The target was a nucleotidyltransferase domain-containing protein from Intrasporangiaceae, possibly just one domain of the full protein. Its binding site combined a helical patch of leucine and isoleucine, an adjacent strand with exposed backbone, and several acidic side chains around the edges.

Target sequence: MIERLSALRPRPSEAVAAKRAQVLAVLAEHRMSAPRVFGSAGRGTDGPGSDLDLLVDLADDGDLLDLIDGADALEELLGIPVDIVTSRSITADHEIARTAVPL

The starting design, an 82-residue minibinder: MSAFEVKLVVILQMLLAGYEAGDEEMMERSLRYLKALRNMIPEEETARFLERFKRENPEEYRLIVENFGEDLEAFGYKLPPQ

This is the structural model for those sequences.
Amino acid sequence: MIERLSALRPRPSEAVAAKRAQVLAVLAEHRMSAPRVFGSAGRGTDGPGSDLDLLVDLADDGDLLDLIDGADALEELLGIPVDIVTSRSITADHEIARTAVPL
Amino acid sequence: MSAFEVKLVVILQMLLAGYEAGDEEMMERSLRYLKALRNMIPEEETARFLERFKRENPEEYRLIVENFGEDLEAFGYKLPPQ
């Protein structure tokens, strides 16, 4: 019983793998590309209660609402909270940039 | 002033207006926008914009830091000292 309830909410890593093409399409619709996963999902330590943390490239004409609406669209698609960081907001030696793994 | 600096200033002013009016929805929305803005522009640019905001709006800046400084630091803003 408890295992079936836990399986009703997938780990972020499993949810992304199941819907990878749709994730890429949503990101592209919001001027975002090259998604990389960091945080617990990037380390492979995520559980059913974990958030999905994405590092993305935002197009030069990308806007504040692309991040907000993109994260909301991904949350709706995946059934899990999504947080988005853009590569231009952090330095190349930042832990996120060094440890994130391609989606 | 760049488009991002204008957005930062407007959202900081919305945050303070929400605080002064007791408008929790406005405060929450402003904080969400500030988090997103930090995640899309370089840290050194946001630090420069905040330094100018502080210089030009010292009392507004003081109130924002006093009431929301921890939230802003959690989002990754480096707040100029008062």

All structures here were computed, and every effect on binding was predicted from them rather than measured.

The binder relied mostly on its second helix. Its Y33, A36 and M40 rested against the target's L64, L67 and I68, while N39 met the strand at I84, V85 and T86. Binder residues R32, K35 and, from the first helix, K7 formed salt bridges with the target's D72, D83 and D63, respectively. Each variant was built on the best design up to that point, called the current lead, and all substitutions refer to the binder.

The binder with K7→N/R38→Q was predicted to bind far less avidly than the starting design. K7 had paired with the target's D63, and R38 had hydrogen-bonded to the backbone of target S89. Both replacements were shorter and uncharged, a possible handicap at an acidic site. The variant had no reliable docked structure, so its contacts could not be read.

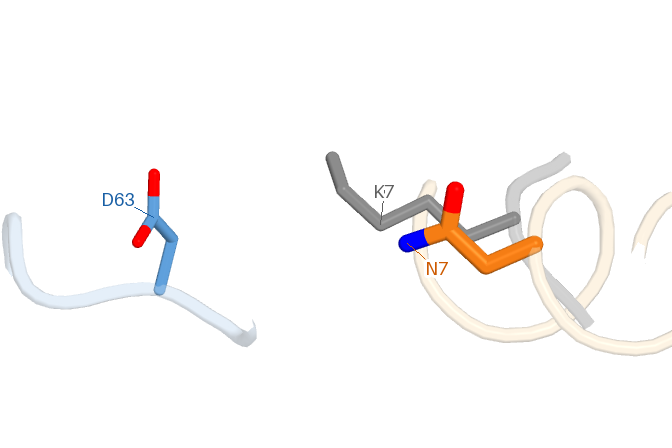
K7→N near target D63, with the old side chain in gray, the new one in orange and the target in blue. Each close-up shows one of several predicted models, with close polar atoms joined by dashes; the discussion ignores those that don't recur across predictions.

With K7→E/R38→L, the modelled complex seemed much more loosely bound, and the binder's placement was again uncertain. Glutamate would put a negative charge near target D63, and leucine has no side-chain donor for the S89 backbone. Either could have been responsible, and the starting design remained the current lead.

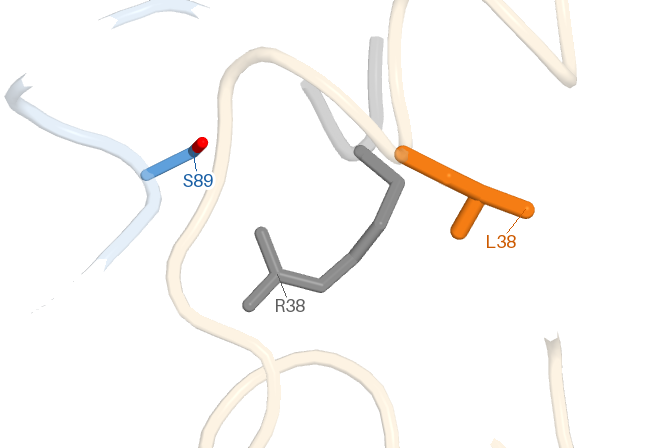
R38→L beside target S89.

For M26→I/I64→A, the predicted interaction with the target benefited. These positions, in the binder's second and fourth helices, had no consistent target contact before or after, so the interface offered no explanation. The bridge from K7 to target D63 actually disappeared, suggesting that it was dispensable. Both substitutions were carried forward.

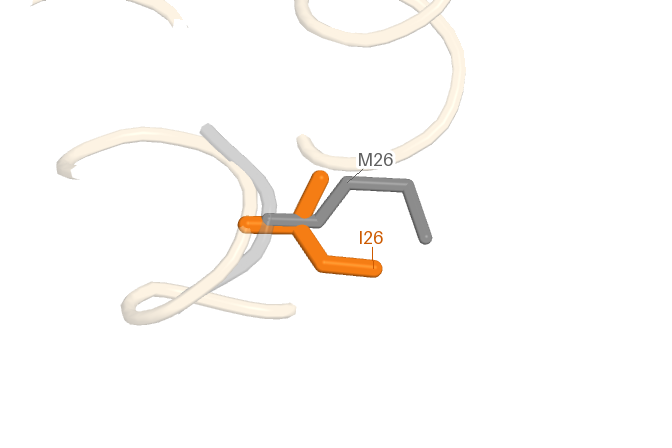
M26→I, with no target residue close enough to show.

The F4→M/N39→S variant, set against the current lead, was computed to be a much weaker binder. F4, in the first helix, had only grazed target R88, and methionine made no lasting contact. S39 kept the hydrogen bonds to the target's I84, T86 and S89 but no longer rested on V85, perhaps because serine was too small. Binder L37 also lost its contact with target L64, and M40 its backbone hydrogen bond to R88.

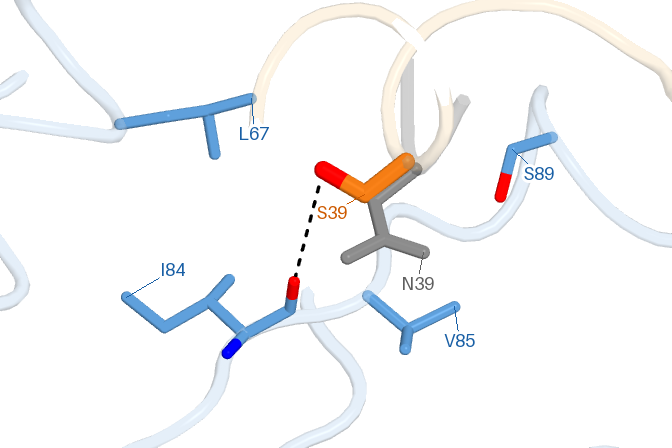
N39→S among target L67, I84, V85 and S89.

For Y33→H/L37→T, the expectation was greatly weakened binding. Binder Y33 had covered the target's L64 and I68, with L37 also leaning on L64. No dependable arrangement emerged for the variant. Smaller, more polar side chains probably made a poor cover for this oily patch, though the two effects could not be separated.

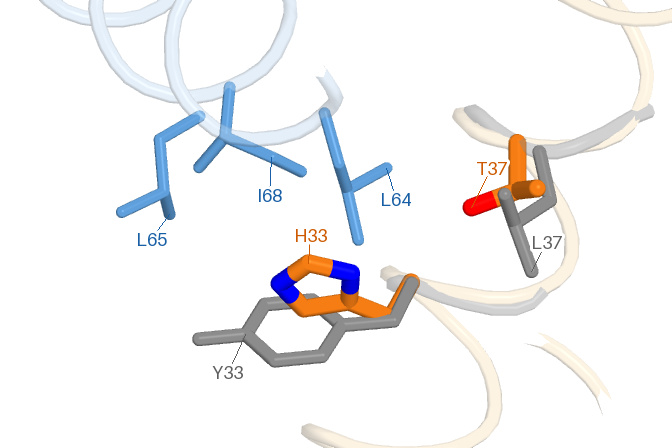
Y33→H/L37→T, laid onto the earlier design's pose, near target L64, L65 and I68.

The prediction for R32→Q/K35→L was severely impaired binding. The salt bridges to the target's D72 and D83 both vanished, leaving Q32 just brushing I68 and L35 without a regular partner. The bridge from K7 to target D63 returned but evidently did not compensate. The positive charges on the second helix seemed to matter more.

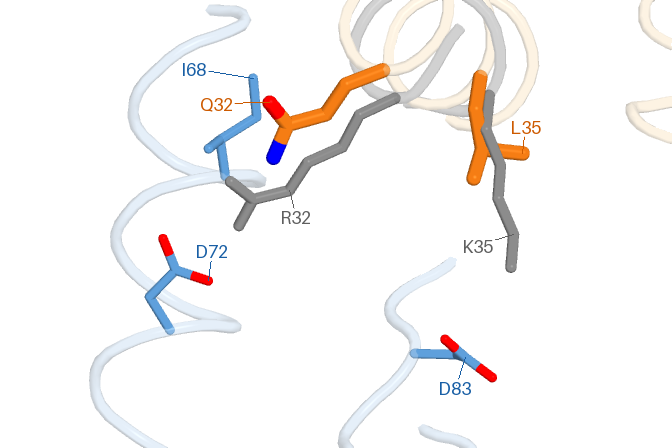
R32→Q/K35→L with target I68, D72 and D83.

The binder with K7→Y/I41→T was predicted to bind more avidly than the current lead. Where K7 had made no persistent contact, tyrosine hydrogen-bonded to target D63 and lay against L64, a natural fit for a ring tipped with a hydroxyl. Binder A36 also gained contact with target L67. In the loop after the second helix, T41 skimmed the target's R88 and S89 just as isoleucine had. Both substitutions were kept, although neither could be credited alone.

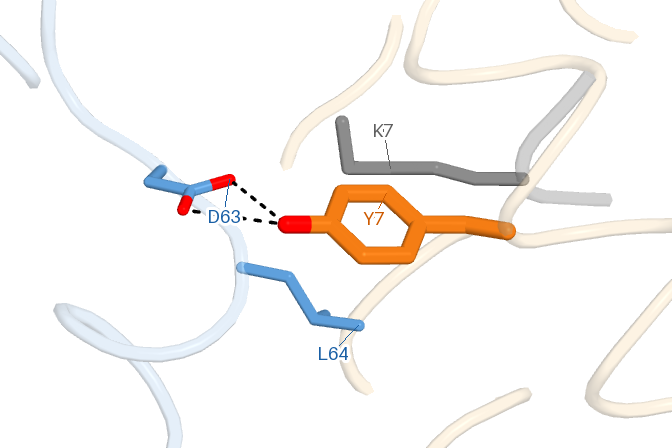
K7→Y beside target D63 and L64.

With K35→R/P42→W, the modelled complex seemed far more loosely bound. Arginine preserved the bridge to target D83. Tryptophan spread over the target's R88, S89, I90 and T91, where proline had made only glancing contact, while binder A36 lost touch with L67. The contacts did not account for so large a drop, though replacing a rigid proline with a bulky ring may have disturbed the loop.

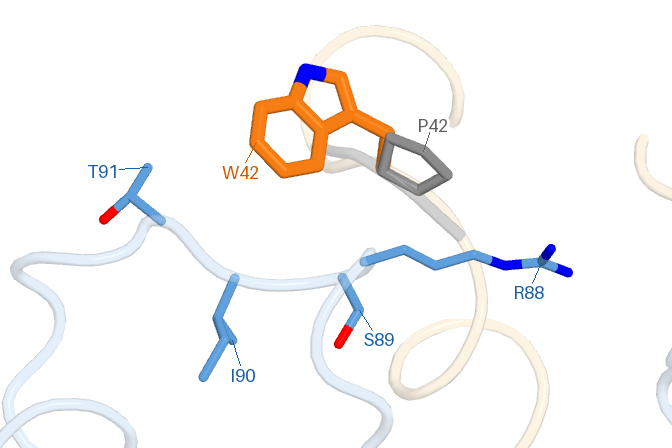
P42→W against target R88, S89, I90 and T91.

For Y33→W/N39→T, the predicted interaction suffered. Tryptophan reached the target's L64 and L65 as well as I68, but T39 gave up asparagine's hydrogen bond to the I84 backbone. Binder A36 also lost target L67, R38 lost its bond to S89, and M40 lost L58. Wider coverage at one spot apparently did not make up for a poorer fit along the helix.

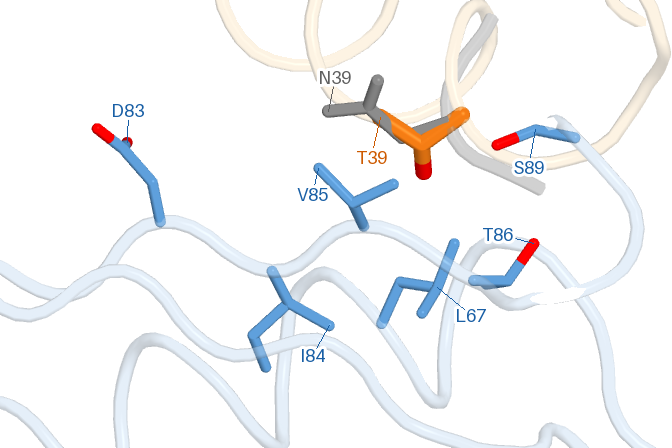
N39→T near target L67, D83, I84, V85, T86 and S89.

The E28→K/T41→V variant was computed to be roughly equivalent to the current lead and was not adopted. Position 28, in the second helix, stayed clear of the target, and V41 only grazed target S89. Binder P42 settled onto S89, while Y7, A36 and M40 lost their contacts with the target's L64, L67 and L58, respectively. Those contacts, and the threonine hydroxyl, therefore looked nonessential.

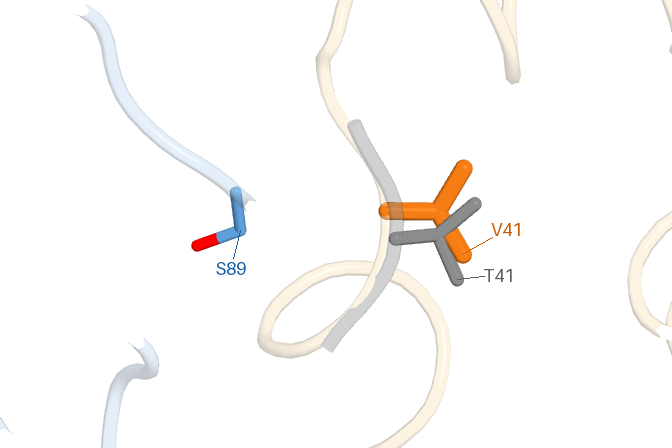
T41→V next to target S89.

For M40→H/T41→D, the expectation was sharply weakened binding, with no trustworthy placement on the target. Binder M40 had nestled among the target's L58, D63, L64 and L67, with a backbone hydrogen bond to R88. A stiff, polar histidine probably suited that largely hydrophobic hollow less than flexible methionine did. Aspartate also added a charge next door, which may have contributed.

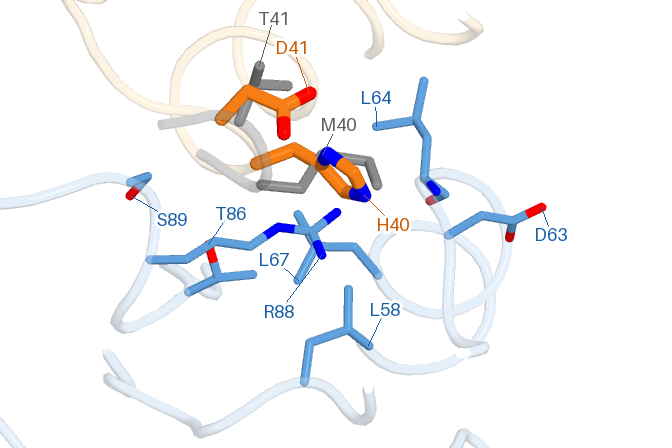
M40→H/T41→D near target L58, D63, L64, L67, T86, R88 and S89.

The prediction for L8→F/Y19→R was improved binding. Both positions lay in the first helix and had no consistent target contact in either form. An effect on the binder's own packing or charge was possible, but the contacts left the gain unexplained. This variant became the current lead.

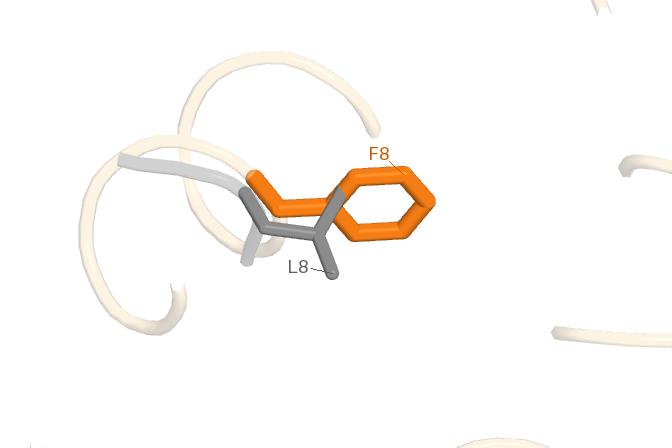
L8→F, with no target residue near enough to draw.

The binder with Y7→T/E43→Q was predicted to bind about as avidly as the current lead, which stayed in place. Threonine lost tyrosine's hydrogen bond to target D63 and only brushed L64, although binder Y33 picked up contact with L64. Position 43, in the third helix, skimmed target S89 either way. The tyrosine at position 7 seemed less important than its contacts had suggested.

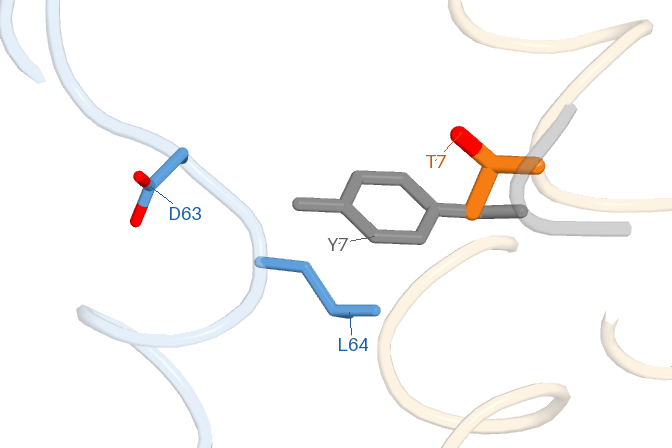
Y7→T beside target D63 and L64.

With Y33→I/M40→Y, the modelled complex seemed more loosely bound. I33 made only faint contact with the target's L64 and I68. Y40 added packing and a hydrogen bond to target R88 but no longer reached L67, while binder R32 and A36 lost their hold on I68 and L67, respectively. Thinner coverage of the hydrophobic patch plausibly outweighed the gains at R88.

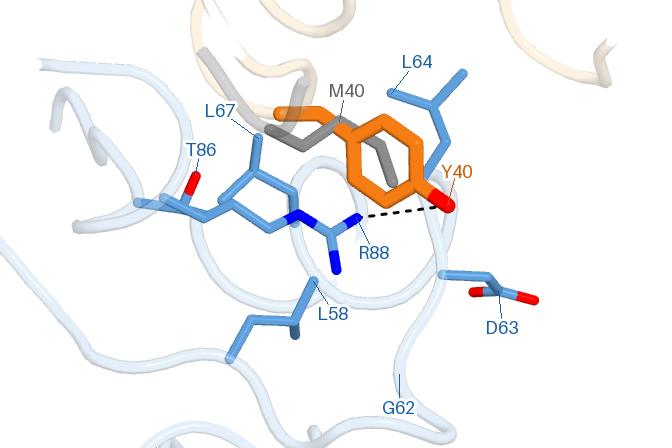
M40→Y among target L58, G62, D63, L64, L67, T86 and R88.

For K35→H/R38→T, the predicted interaction suffered. Histidine, shorter than lysine and usually neutral, did not maintain the bridge to target D83. Threonine approached target S89 but lacked arginine's hydrogen bond to its backbone. The result fitted a preference for long, basic side chains here, without showing which loss mattered more.

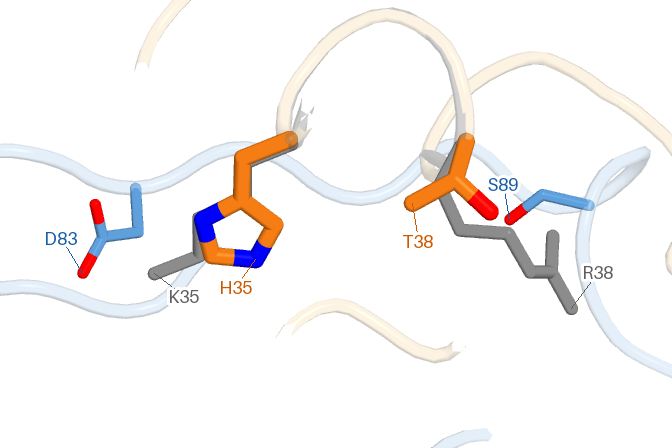
K35→H/R38→T with target D83 and S89.

The Y7→K/A47→S variant was computed to bind about as well as the current lead and did not replace it. The restored lysine found no stable partner, so tyrosine's contacts with the target's D63 and L64 were lost, while binder Y33 again took up L64. Position 47, in the third helix, stayed off the interface. This cast further doubt on tyrosine as the sole source of the earlier gain.

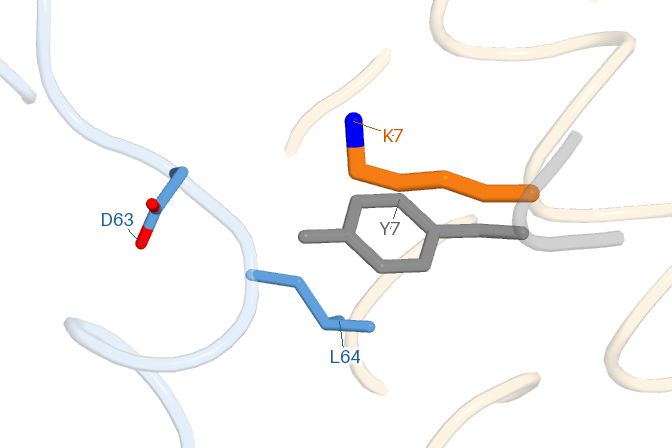
Y7→K near target D63 and L64.

For N39→W/P42→D, the expectation was weakened binding. Tryptophan kept target V85 and the backbone-mediated bonds to T86 and S89, and it reached I90, but the hydrogen bond to the I84 backbone was gone. D42 grazed the target's R88 and S89 much as proline had. Of the residues tried at position 39, only asparagine both bonded to I84 and rested on V85, which may explain its advantage.

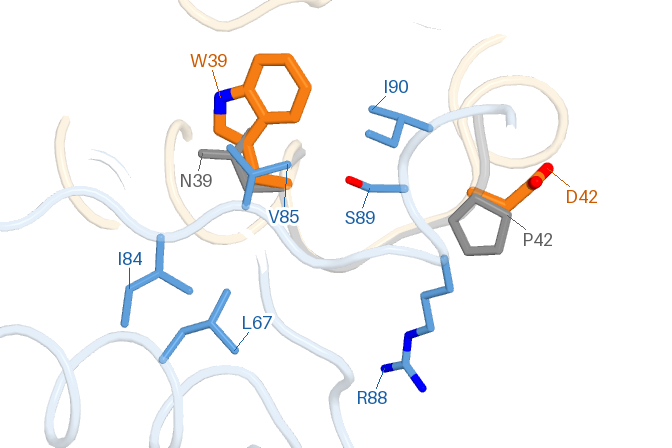
N39→W/P42→D near target L67, I84, V85, R88, S89 and I90.

The prediction for K35→F/M40→R was heavily impaired binding, and no convincing docked structure was found. Phenylalanine could not replace the charge pairing with target D83. Arginine would have brought a positive charge among the target's leucines and close to R88, which nearby D63 might not offset. Either mismatch could have caused the drop.

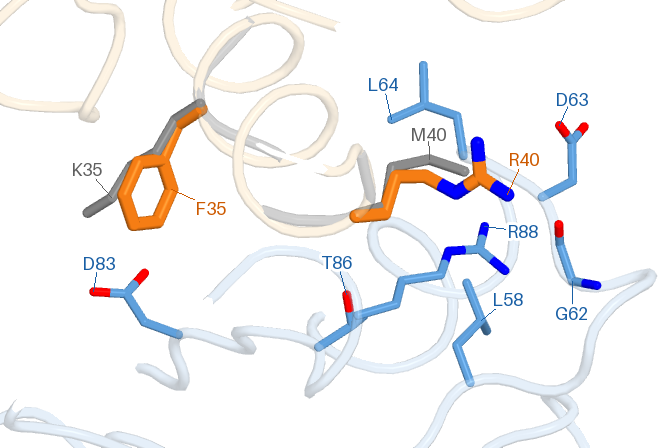
K35→F/M40→R, laid onto the earlier design's pose, near target L58, G62, D63, L64, D83, T86 and R88.

The best design overall was the one reached with L8→F/Y19→R, carrying K7→Y/L8→F/Y19→R/M26→I/I41→T/I64→A in all. It was predicted to bind far better than the starting design, with a confidently modelled interface.

Final sequence: MSAFEVYFVVILQMLLAGREAGDEEIMERSLRYLKALRNMTPEEETARFLERFKRENPEEYRLAVENFGEDLEAFGYKLPPQ

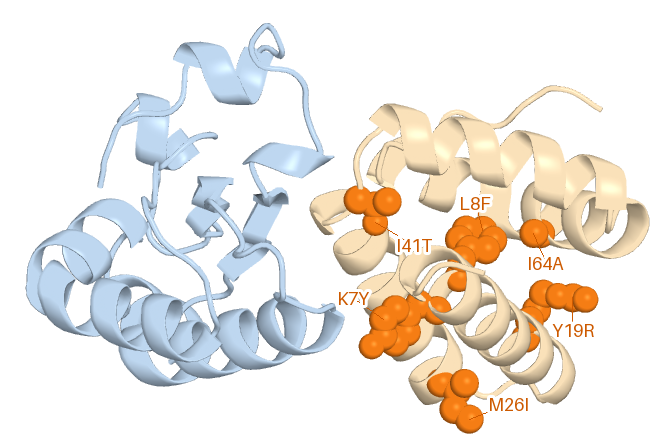
The final complex, with the target in pale blue, the binder in pale orange and the side chains that differ from the start as orange spheres.

For this target, the predictions favored keeping the binding face of the second helix intact, though paired substitutions left each position's role an inference. They favored hydrophobic cover for the target's L58, L64, L67 and I68, supplied by an aromatic Y33, a small A36 and a flexible M40. They also favored asparagine at binder position 39 against the target's strand, and long, positive side chains at 32, 35 and 38, facing the target's D72, D83 and S89 backbone. Binder positions 7 and 41 were more forgiving, and some gains arose away from the interface. The changes to avoid were neutralizing those basic residues, putting polar or charged groups on the hydrophobic patch, and adding bulky rings at 39, 40 or 42 for the sake of extra contact.